Scientist: The target is an endonuclease from Alphaproteobacteria, possibly just one domain of it: MPIERNPCVYILASEPFGTLYIGVTSDLPKRLWQHREGTVPGFTSRYGVQRLVRYELFGTMELAIAREKQLKRWHREWKINLIQSENPDWHDLAPGLGLPPLAPRTRRNGP

The starting antibody Fv, numbered sequentially along each chain, is: VH: QVQLQQSRAELARPGASVKMSCKASGYTFKSYPMQWVKQRPGQALEWIGYINPYSGKAKNNQKFKDKATLTADKSSSTAYMQLSSLTSDDSAVYYCARQGNGLDYWGQGTTLTVSS VL: DIVLTQSPAILSVTPGDSVSLSCRASQSVGTNLHWYQQRSHESPRLLITYATILQSGIPSRFSGNGSGTDFTLNINSVETEDFGMYFCQQDYDLLLTFGGGTKLEIK

Predicted complex (target, then binder):
């Protein structure tokens, strides 16, 4: 179980194989709530990039920031392999951290 | 501590095949691409290809497309490279290296000698 | 394919000299350019990532600069353990390439 105050790198996805967002925080549950409410950053809330598909804990913010920079520079194919390696079905991991399930998304392929 | 342990030196005849291994430890093997590199004596490094160990997807340098086959066994944390239809040009040291920021950890190399 | 051209092919120096090794890419690779050292009979080791970032455990006499197509590895006050081969490598695309190398040898 992650500790609320642990440095952490996380990956959000809009859907399996969808748009990815990589972030770093010292308080993952709080940061996930901020993403859902559109307070930081608004992009993830606007485009539905809210499913927590991976997170990694670190002993220091310096190590977490270094990992975040590494993943941001990785090719998409390598990031997808990383996600699938521990989460092959792209489950939302946020409920395991005490957040409620995401609200159903409005489908974008309508009019 | 990240370590890549490669299989022992190989001696082979022309036309044969060899399969060499790269056993990873000290990190989550299936989460990082594994790169393979060839170096003939006194020459530059030559990229062979990589494998994504969880998905099993590989991408090869076109030069090695029909020469090298890359696979991985997640359960043993081991990457493999098979070289086929060997010729004297395949005599080289072969390295595995982990893809991080650049190739951050390298195996010790496997020497292949192809002679008649 | 992205071709990396290293120069000079051979650089002969005396310990204590400061040197610069060049790597030129045939097209822009942004900062996706890495430098490796290979001593005789050893595996390569990563020195510099992303053109400028010193790898942990590498002495501060090594530094890198450049972006796009022109990159430089600098060694301030060469030490005897620095002699060997130096390679640049790009991972701007999924088809990685290496430079031909520069041999740093004692004069």
């Amino acid at each position: 179980m992650p500790i609320e105050r642990n440095p952490c790198v996380y990956i959000l996805a809009s859907e399996p194989f969808g748009t990815l967002y990589i972030g770093v925080t010292s308080d993952l549950p709080k940061r996930l709530w901020q993403h859902r409410e559109g307070t930081v950053p608004g992009f993830t809330s606007r485009y539905g990039v809210q499913r927590l598909v991976r997170y990694e804990l670190f002993g220091t913010m310096e190590l977490a920031i270094a990992r975040e920079k590494q993943l941001k520079r990785w090719h998409r194919e390598w990031k997808i392999n990383l996600i699938q390696s521990e989460n092959p079905d792209w489950h939302d991991l946020a409920p395991g951290l005490g957040l409620p399930p995401l609200a159903p998304r409005t489908r974008r392929n309508g009019p | 501590q990240v370590q890549l342990q490669q299989s022992r030196a190989e001696l082979a005849r022309p036309g044969a095949s060899v399969k060499m291994s790269c056993k990873a430890s000290g990190y989550t093997f299936k989460s990082y691409p594994m790169q393979w590199v060839k170096q003939r004596p006194g020459q530059a490094l030559e990229w062979i290809g990589y494998i994504n160990p969880y998905s099993g997807k590989a991408k090869n340098n076109q030069k090695f497309k029909d020469k090298a086959t890359l696979t991985a066994d997640k359960s043993s944390s081991t990457a493999y490279m098979q070289l086929s239809s060997l010729t004297s040009d395949d005599s080289a040291v072969y390295y595995c290296a982990r893809q991080g920021n650049g190739l951050d950890y390298w195996g010790q190399g496997t020497t292949l000698t192809v002679s008649s | 394919d992205i071709v990396l051209t290293q120069s000079p092919a051979i650089l002969s120096v005396t310990p204590g000299d400061s040197v610069s090794l060049s790597c030129r890419a045939s097209q822009s690779v942004g900062t996706n350019l890495h430098w490796y050292q290979q001593r005789s009979h050893e595996s390569p080791r990563l020195l510099i990532t992303y053109a400028t970032i010193l790898q942990s455990g590498i002495p501060s006499r090594f530094s890198g600069n450049g972006s796009g197509t022109d990159f430089t590895l600098n060694i301030n006050s060469v030490e005897t353990e620095d002699f060997g081969m130096y390679f640049c490598q790009q991972d701007y695309d999924l088809l990685l390439t290496f430079g031909g190398g520069t041999k740093l040898e004692i004069k």

Colleague: Every structure and binding outcome here is a computational prediction, not a measurement.

Scientist: Does heavy Asn52→Asp make the antibody less effective at binding?

Colleague: Yes, it's predicted to be less effective. Asp still rests against target Asn81, but heavy Pro33 loses contact with target Trp74, and heavy Tyr54 loses its backbone hydrogen bond to Asn81. A negative charge may be unwelcome so near target Glu77. The starting design remains the parent sequence.

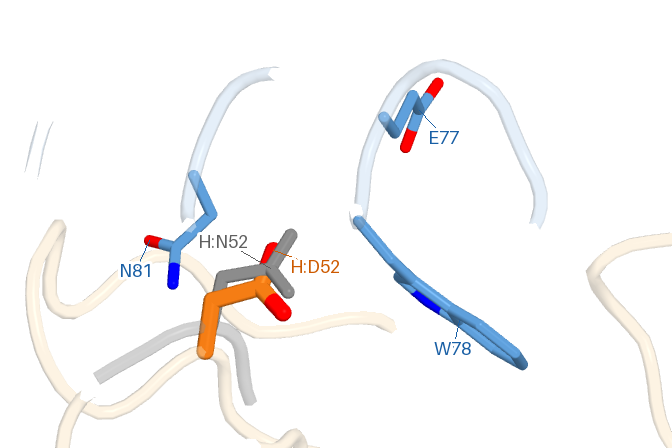
Heavy Asn52→Asp beside target Glu77, Trp78 and Asn81, with the old side chain gray, the new one orange and target residues blue. Here and below, any dashes link polar atoms that lie close in one sampled model; the text counts only contacts that most of the models share.

Scientist: Tighter or looser predicted binding after heavy Ser31→Gln + light Tyr92→Asp + light Asp93→Asn?

Colleague: Neither, really. Heavy Gln31 trades serine's hydrogen bond to target Ser85 for one to Glu86, and leans on Leu82. Light position 92 only grazes target His75 either way, while light Asn93 gains a backbone hydrogen bond to it. Together they bring no net benefit, so none is kept.

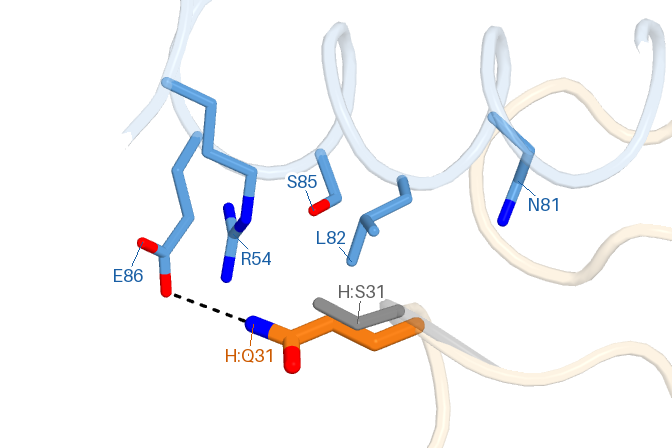
Heavy Ser31→Gln with target Arg54, Leu82, Ser85 and Glu86.

Scientist: Is the heavy Leu103→Met variant worse at binding than the parent sequence?

Colleague: No, it's predicted to be better. Neither residue at this CDR-H3 position makes steady contact with the target, but heavy Tyr50 gains a hydrogen bond to target Trp78. The effect seems indirect, perhaps because flexible methionine lets the binding loops settle differently. Met103 joins the parent sequence.

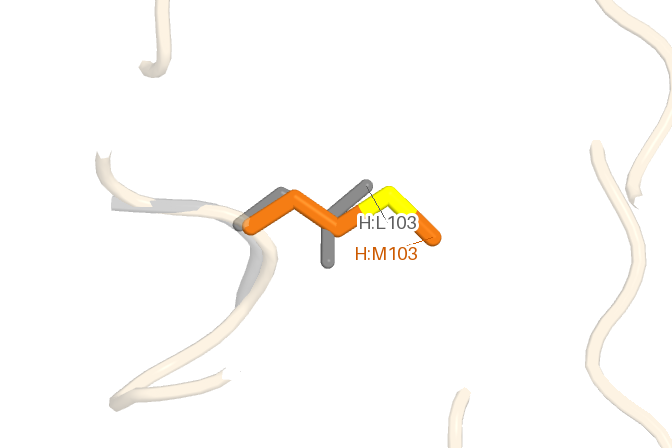
Heavy Leu103→Met, with no target residue near enough to be drawn.

Scientist: Assume light Leu94→Phe is introduced. Is binding predicted to drop?

Colleague: Yes, it's predicted to drop. This CDR-L3 leucine sits against target His75 and Trp78, whereas phenylalanine merely brushes His75. A rigid, flat ring probably fits less well than a branched side chain, so leucine stays.

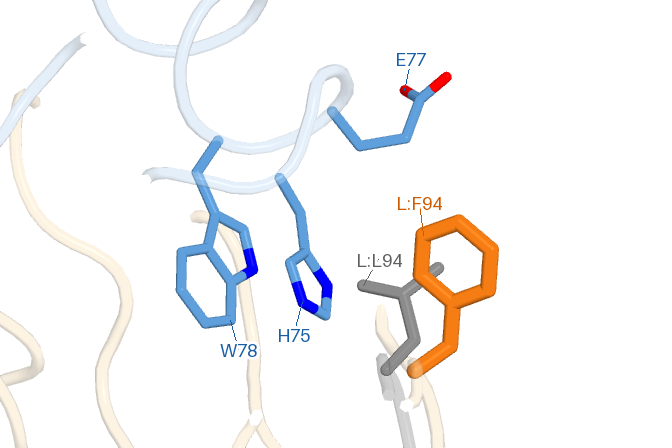
Light Leu94→Phe near target His75, Glu77 and Trp78.

Scientist: Is binding worse or better with heavy Gln35→Tyr + heavy Asn101→Thr?

Colleague: Much worse, by prediction. In the parent sequence, heavy Gln35 just reaches target Trp78, and heavy Asn101 in CDR-H3 lies against target Gln70. The variant has no reliable binding pose, so its contacts can't be read. Tyrosine may crowd the base of the site, but I can't separate the two changes.

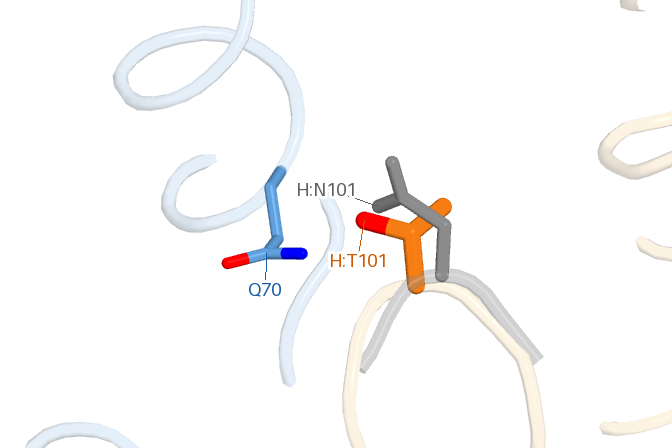
Heavy Asn101→Thr beside target Gln70, with the variant overlaid on the parent sequence's pose.

Scientist: With heavy Pro33→Arg + heavy Tyr54→Gln, would you call the result a stronger or weaker binder?

Colleague: A far weaker one is predicted, with no trustworthy placement on the target. Heavy Pro33 in CDR-H1 nestles against target Trp74 and Trp78. Heavy Tyr54 in CDR-H2 covers target Gln84 and Ser85 and forms a backbone hydrogen bond to Asn81. Two packing rings give way to flexible polar side chains, and either loss could matter.

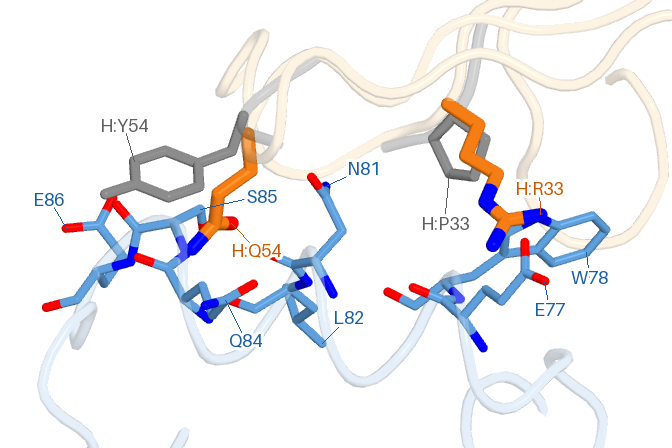
Heavy Pro33→Arg + heavy Tyr54→Gln overlaid on the parent sequence's pose, with target Trp78, Asn81, Gln84 and Ser85.

Scientist: Does light Asp93→Arg render the antibody less effective?

Colleague: Yes, in the prediction it does. Both residues only skim target His75, and light Tyr92 even gains a backbone hydrogen bond to that histidine. The contacts don't explain the decline after this charge reversal. Asp93 stays.

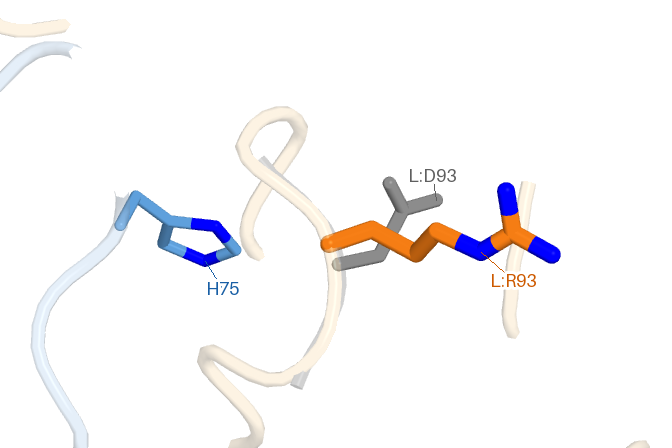
Light Asp93→Arg near target His75.

Scientist: Tighter or looser after heavy Pro33→Lys alone?

Colleague: Predicted to be much looser, and no dependable pose emerges. This time the loss belongs to heavy position 33. Proline offers a compact, nonpolar ring to target Trp74 and Trp78 and restrains its own loop. A long, charged side chain probably does neither, which would also fit the arginine variant.

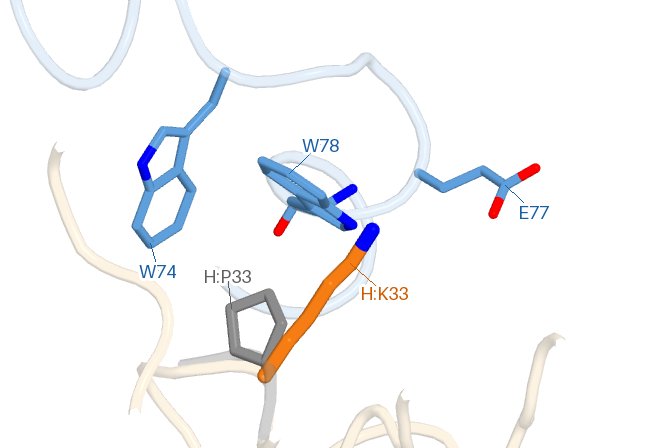
Heavy Pro33→Lys overlaid on the parent sequence's pose, with target Trp74, Glu77 and Trp78.

Scientist: Is the heavy Ser31→Asp + light Leu96→Gln variant worse than the parent sequence?

Colleague: No, its predicted binding is better. Heavy Asp31 preserves the hydrogen bond to target Ser85, packs against Leu82 and forms a salt bridge with Arg54, which neutral serine or glutamine cannot do. Light Gln96 just touches target Trp78, where leucine had no steady contact. The salt bridge is a plausible cause, though it isn't isolated. Both changes enter the parent sequence.

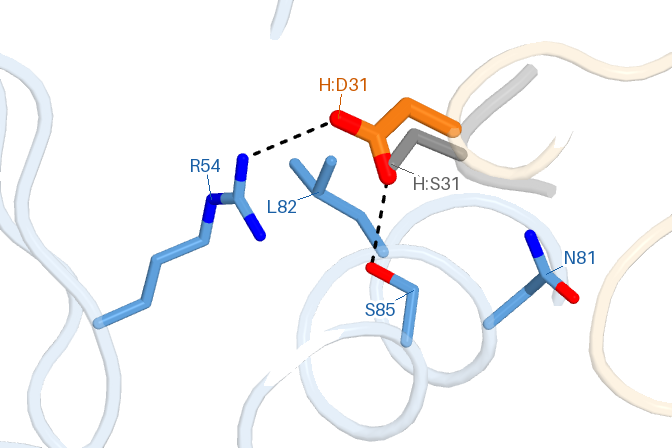
Heavy Ser31→Asp with target Arg54, Leu82 and Ser85.

Scientist: Suppose heavy Asn52→Glu + heavy Ser55→Tyr go in. Is binding expected to drop?

Colleague: Yes, a drop is expected. Heavy Glu52 contacts target Asn81 and Glu77, bringing two negative charges together. Heavy Tyr55 packs against and hydrogen bonds to target Gln84, but serine's backbone bond to Asn81 is gone. Light Leu94 picks up target Trp78, while heavy Pro33 loses Trp74, as it does with Asp52. That echo suggests acids suit heavy position 52 poorly, although Tyr55 may contribute.

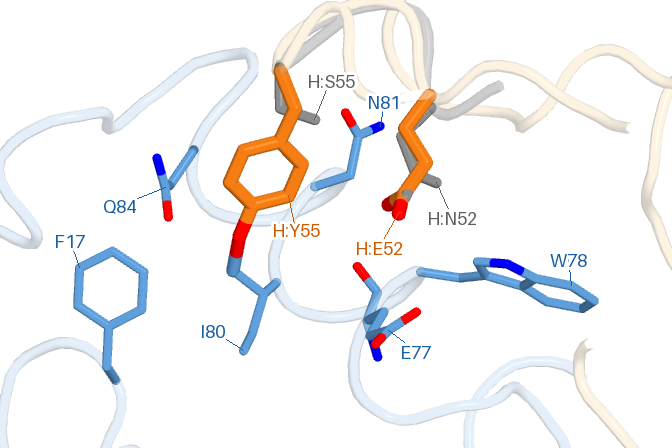
Heavy Asn52→Glu + heavy Ser55→Tyr with target Glu77, Trp78, Asn81 and Gln84.

Scientist: Is binding worse or better with heavy Tyr54→His + light Leu94→His?

Colleague: It's modelled as far worse. Heavy His54 retains tyrosine's contacts with target Asn81, Gln84 and Ser85, and adds a hydrogen bond to the Gln84 backbone. Light Leu94, which in the current parent sequence packs against target His75 and Glu77, becomes a histidine that hardly reaches either. That lost packing recalls the phenylalanine variant, but the contacts don't fully account for so large a fall.

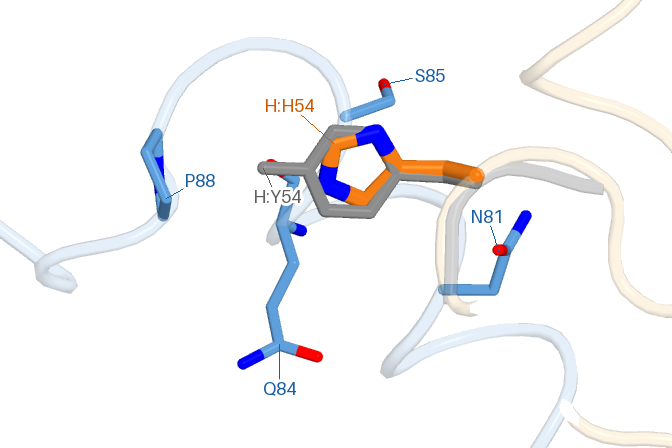
Heavy Tyr54→His with target Asn81, Gln84, Ser85 and Pro88.

Scientist: Would heavy Asn52→Thr + heavy Asn101→Phe + light Tyr50→Arg give a stronger or weaker binder?

Colleague: Much weaker, the prediction says, and it finds no convincing pose. The original residues lie against target Asn81, Gln70 and Arg73, respectively. Arginine at light position 50 in CDR-L2 would face another arginine, so repulsion is possible, but any of the three changes could be responsible.

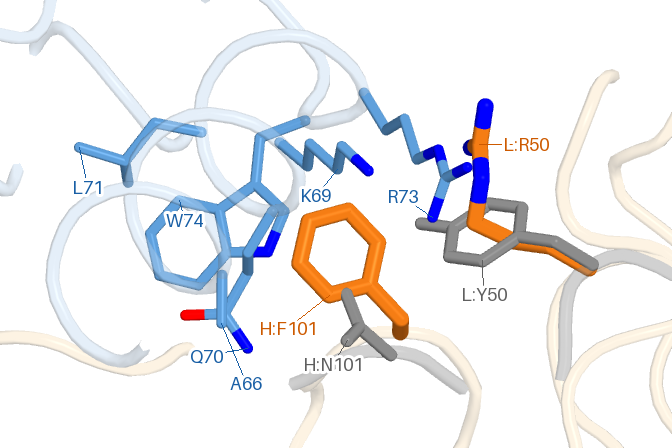
Heavy Asn101→Phe + light Tyr50→Arg overlaid on the parent sequence's pose, with target Lys69, Gln70, Arg73 and Trp74.

Scientist: Does heavy Pro53→Gly + heavy Ser55→Asp + light Tyr50→Arg make binding less effective?

Colleague: Yes, far less effective in the prediction, and the antibody shifts on the target. Heavy Pro53's faint contact and heavy Ser55's backbone hydrogen bond, both with target Asn81, disappear without steady replacements. Light Arg50 ends up grazing target Tyr55, whereas the tyrosine it replaces rests on target Arg73. Both variants carrying this arginine fare badly, though glycine could also loosen CDR-H2 here. The parent sequence stands.

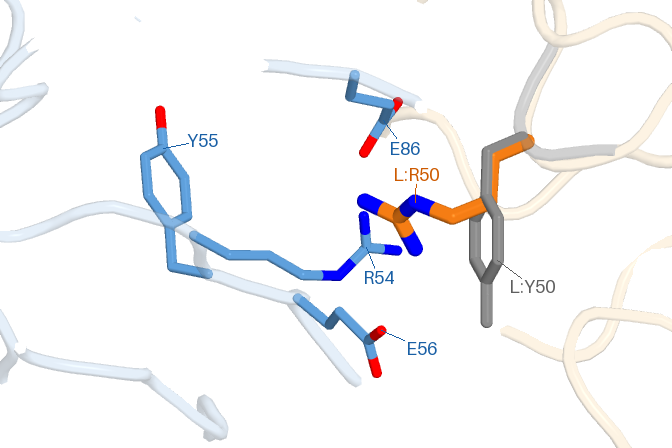
Light Tyr50→Arg with target Arg54, Tyr55, Glu56 and Glu86, the earlier binder overlaid on the variant's pose.

Scientist: Tighter or looser after heavy Asn52→Leu + heavy Pro53→Ala + light Thr52→Ser?

Colleague: Tighter, as modelled. Where asparagine packs only against target Asn81, heavy Leu52 spans Glu77, Trp78 and Asn81. Heavy Ala53 brushes Asn81 just as proline does, and light position 52 makes no steady contact before or after. Leucine plausibly fills this space without the charge of Asp or Glu, though its share isn't isolated. All three changes pass into the parent sequence.

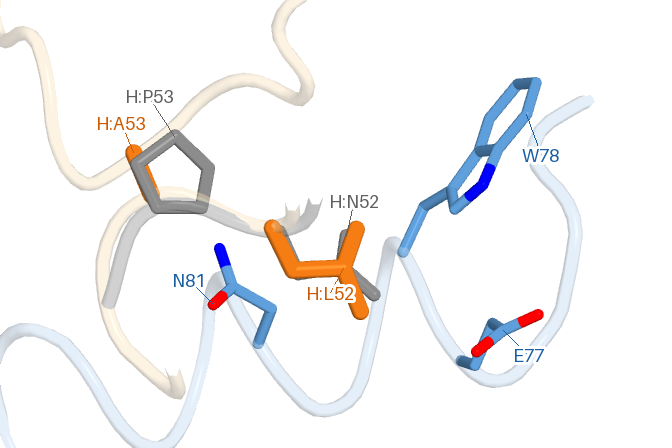
Heavy Asn52→Leu + heavy Pro53→Ala beside target Glu77, Trp78 and Asn81.

Scientist: Is the heavy Lys30→Phe + light Leu94→Gln variant worse than the parent sequence?

Colleague: Yes, it's predicted to bind worse. Heavy Phe30 keeps the backbone hydrogen bond to target Asn81, but loses lysine's salt bridge with Glu86, along with its packing on Ser85 and hydrogen bond to that residue's backbone. Light Gln94 scarcely touches target His75 and Glu77, where leucine packs against both. Either loss could matter, and neither change is kept.

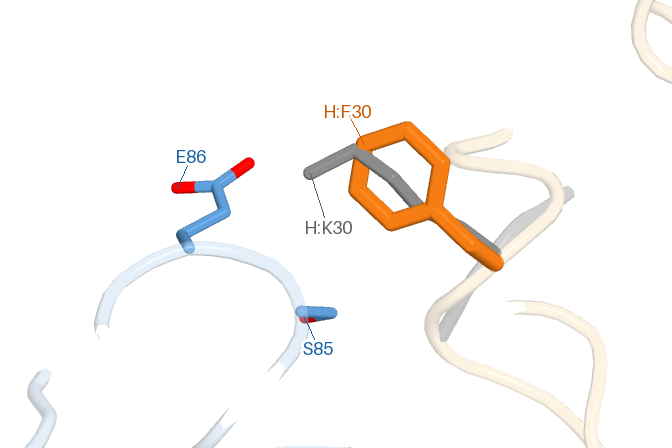
Heavy Lys30→Phe near target Ser85 and Glu86.

Scientist: Which design comes out best overall?

Colleague: The one carrying heavy Ser31→Asp + heavy Asn52→Leu + heavy Pro53→Ala + heavy Leu103→Met + light Thr52→Ser + light Leu96→Gln. It's predicted to bind far better than the starting design, with a confidently modelled interface.

Its sequence is: VH: QVQLQQSRAELARPGASVKMSCKASGYTFKDYPMQWVKQRPGQALEWIGYILAYSGKAKNNQKFKDKATLTADKSSSTAYMQLSSLTSDDSAVYYCARQGNGMDYWGQGTTLTVSS VL: DIVLTQSPAILSVTPGDSVSLSCRASQSVGTNLHWYQQRSHESPRLLITYASILQSGIPSRFSGNGSGTDFTLNINSVETEDFGMYFCQQDYDLLQTFGGGTKLEIK

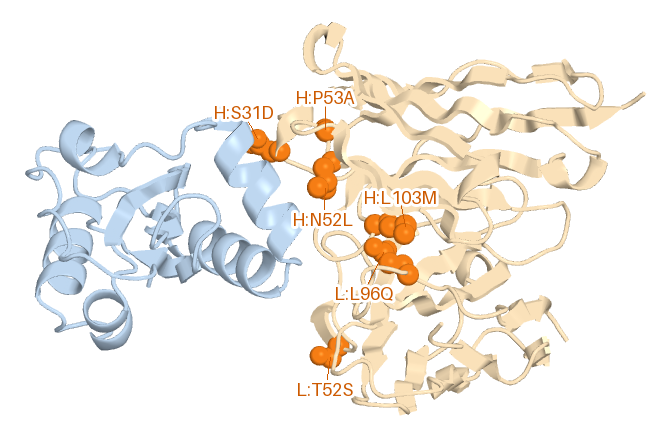
The whole final complex, with the target pale blue, the binder pale orange and side chains that differ from the start shown as orange spheres.

Scientist: So what does this target want from a binder?

Colleague: The predictions favor snug, uncharged packing around target Trp74, His75, Trp78 and Asn81. That means compact proline at heavy 33 and leucine at heavy 52 and light 94. Heavy Tyr50 hydrogen bonds to target Glu77 and Trp78, apparently helped from a distance by heavy Met103. Backbone hydrogen bonds tie heavy Lys30, Tyr54 and Ser55 to target Asn81, heavy Gly100 to target Trp74, and light Asp91 to target His75.

At the edge, they favor matched charges: heavy Lys30 with target Glu86, and heavy Asp31 with target Arg54, even though target Glu56 and Glu86 lie near that aspartate. The other flank rests on heavy Tyr32, heavy Asn101 and light Tyr50, facing target Arg67, Gln70 and Arg73, respectively.

They disfavor long, positive side chains at heavy 33, acids at heavy 52, arginine at light 93, and aromatic or polar replacements at light 94. Arginine at light 50 looks risky too, although that warning, like the one against polar residues at light 94, rests only on combined changes.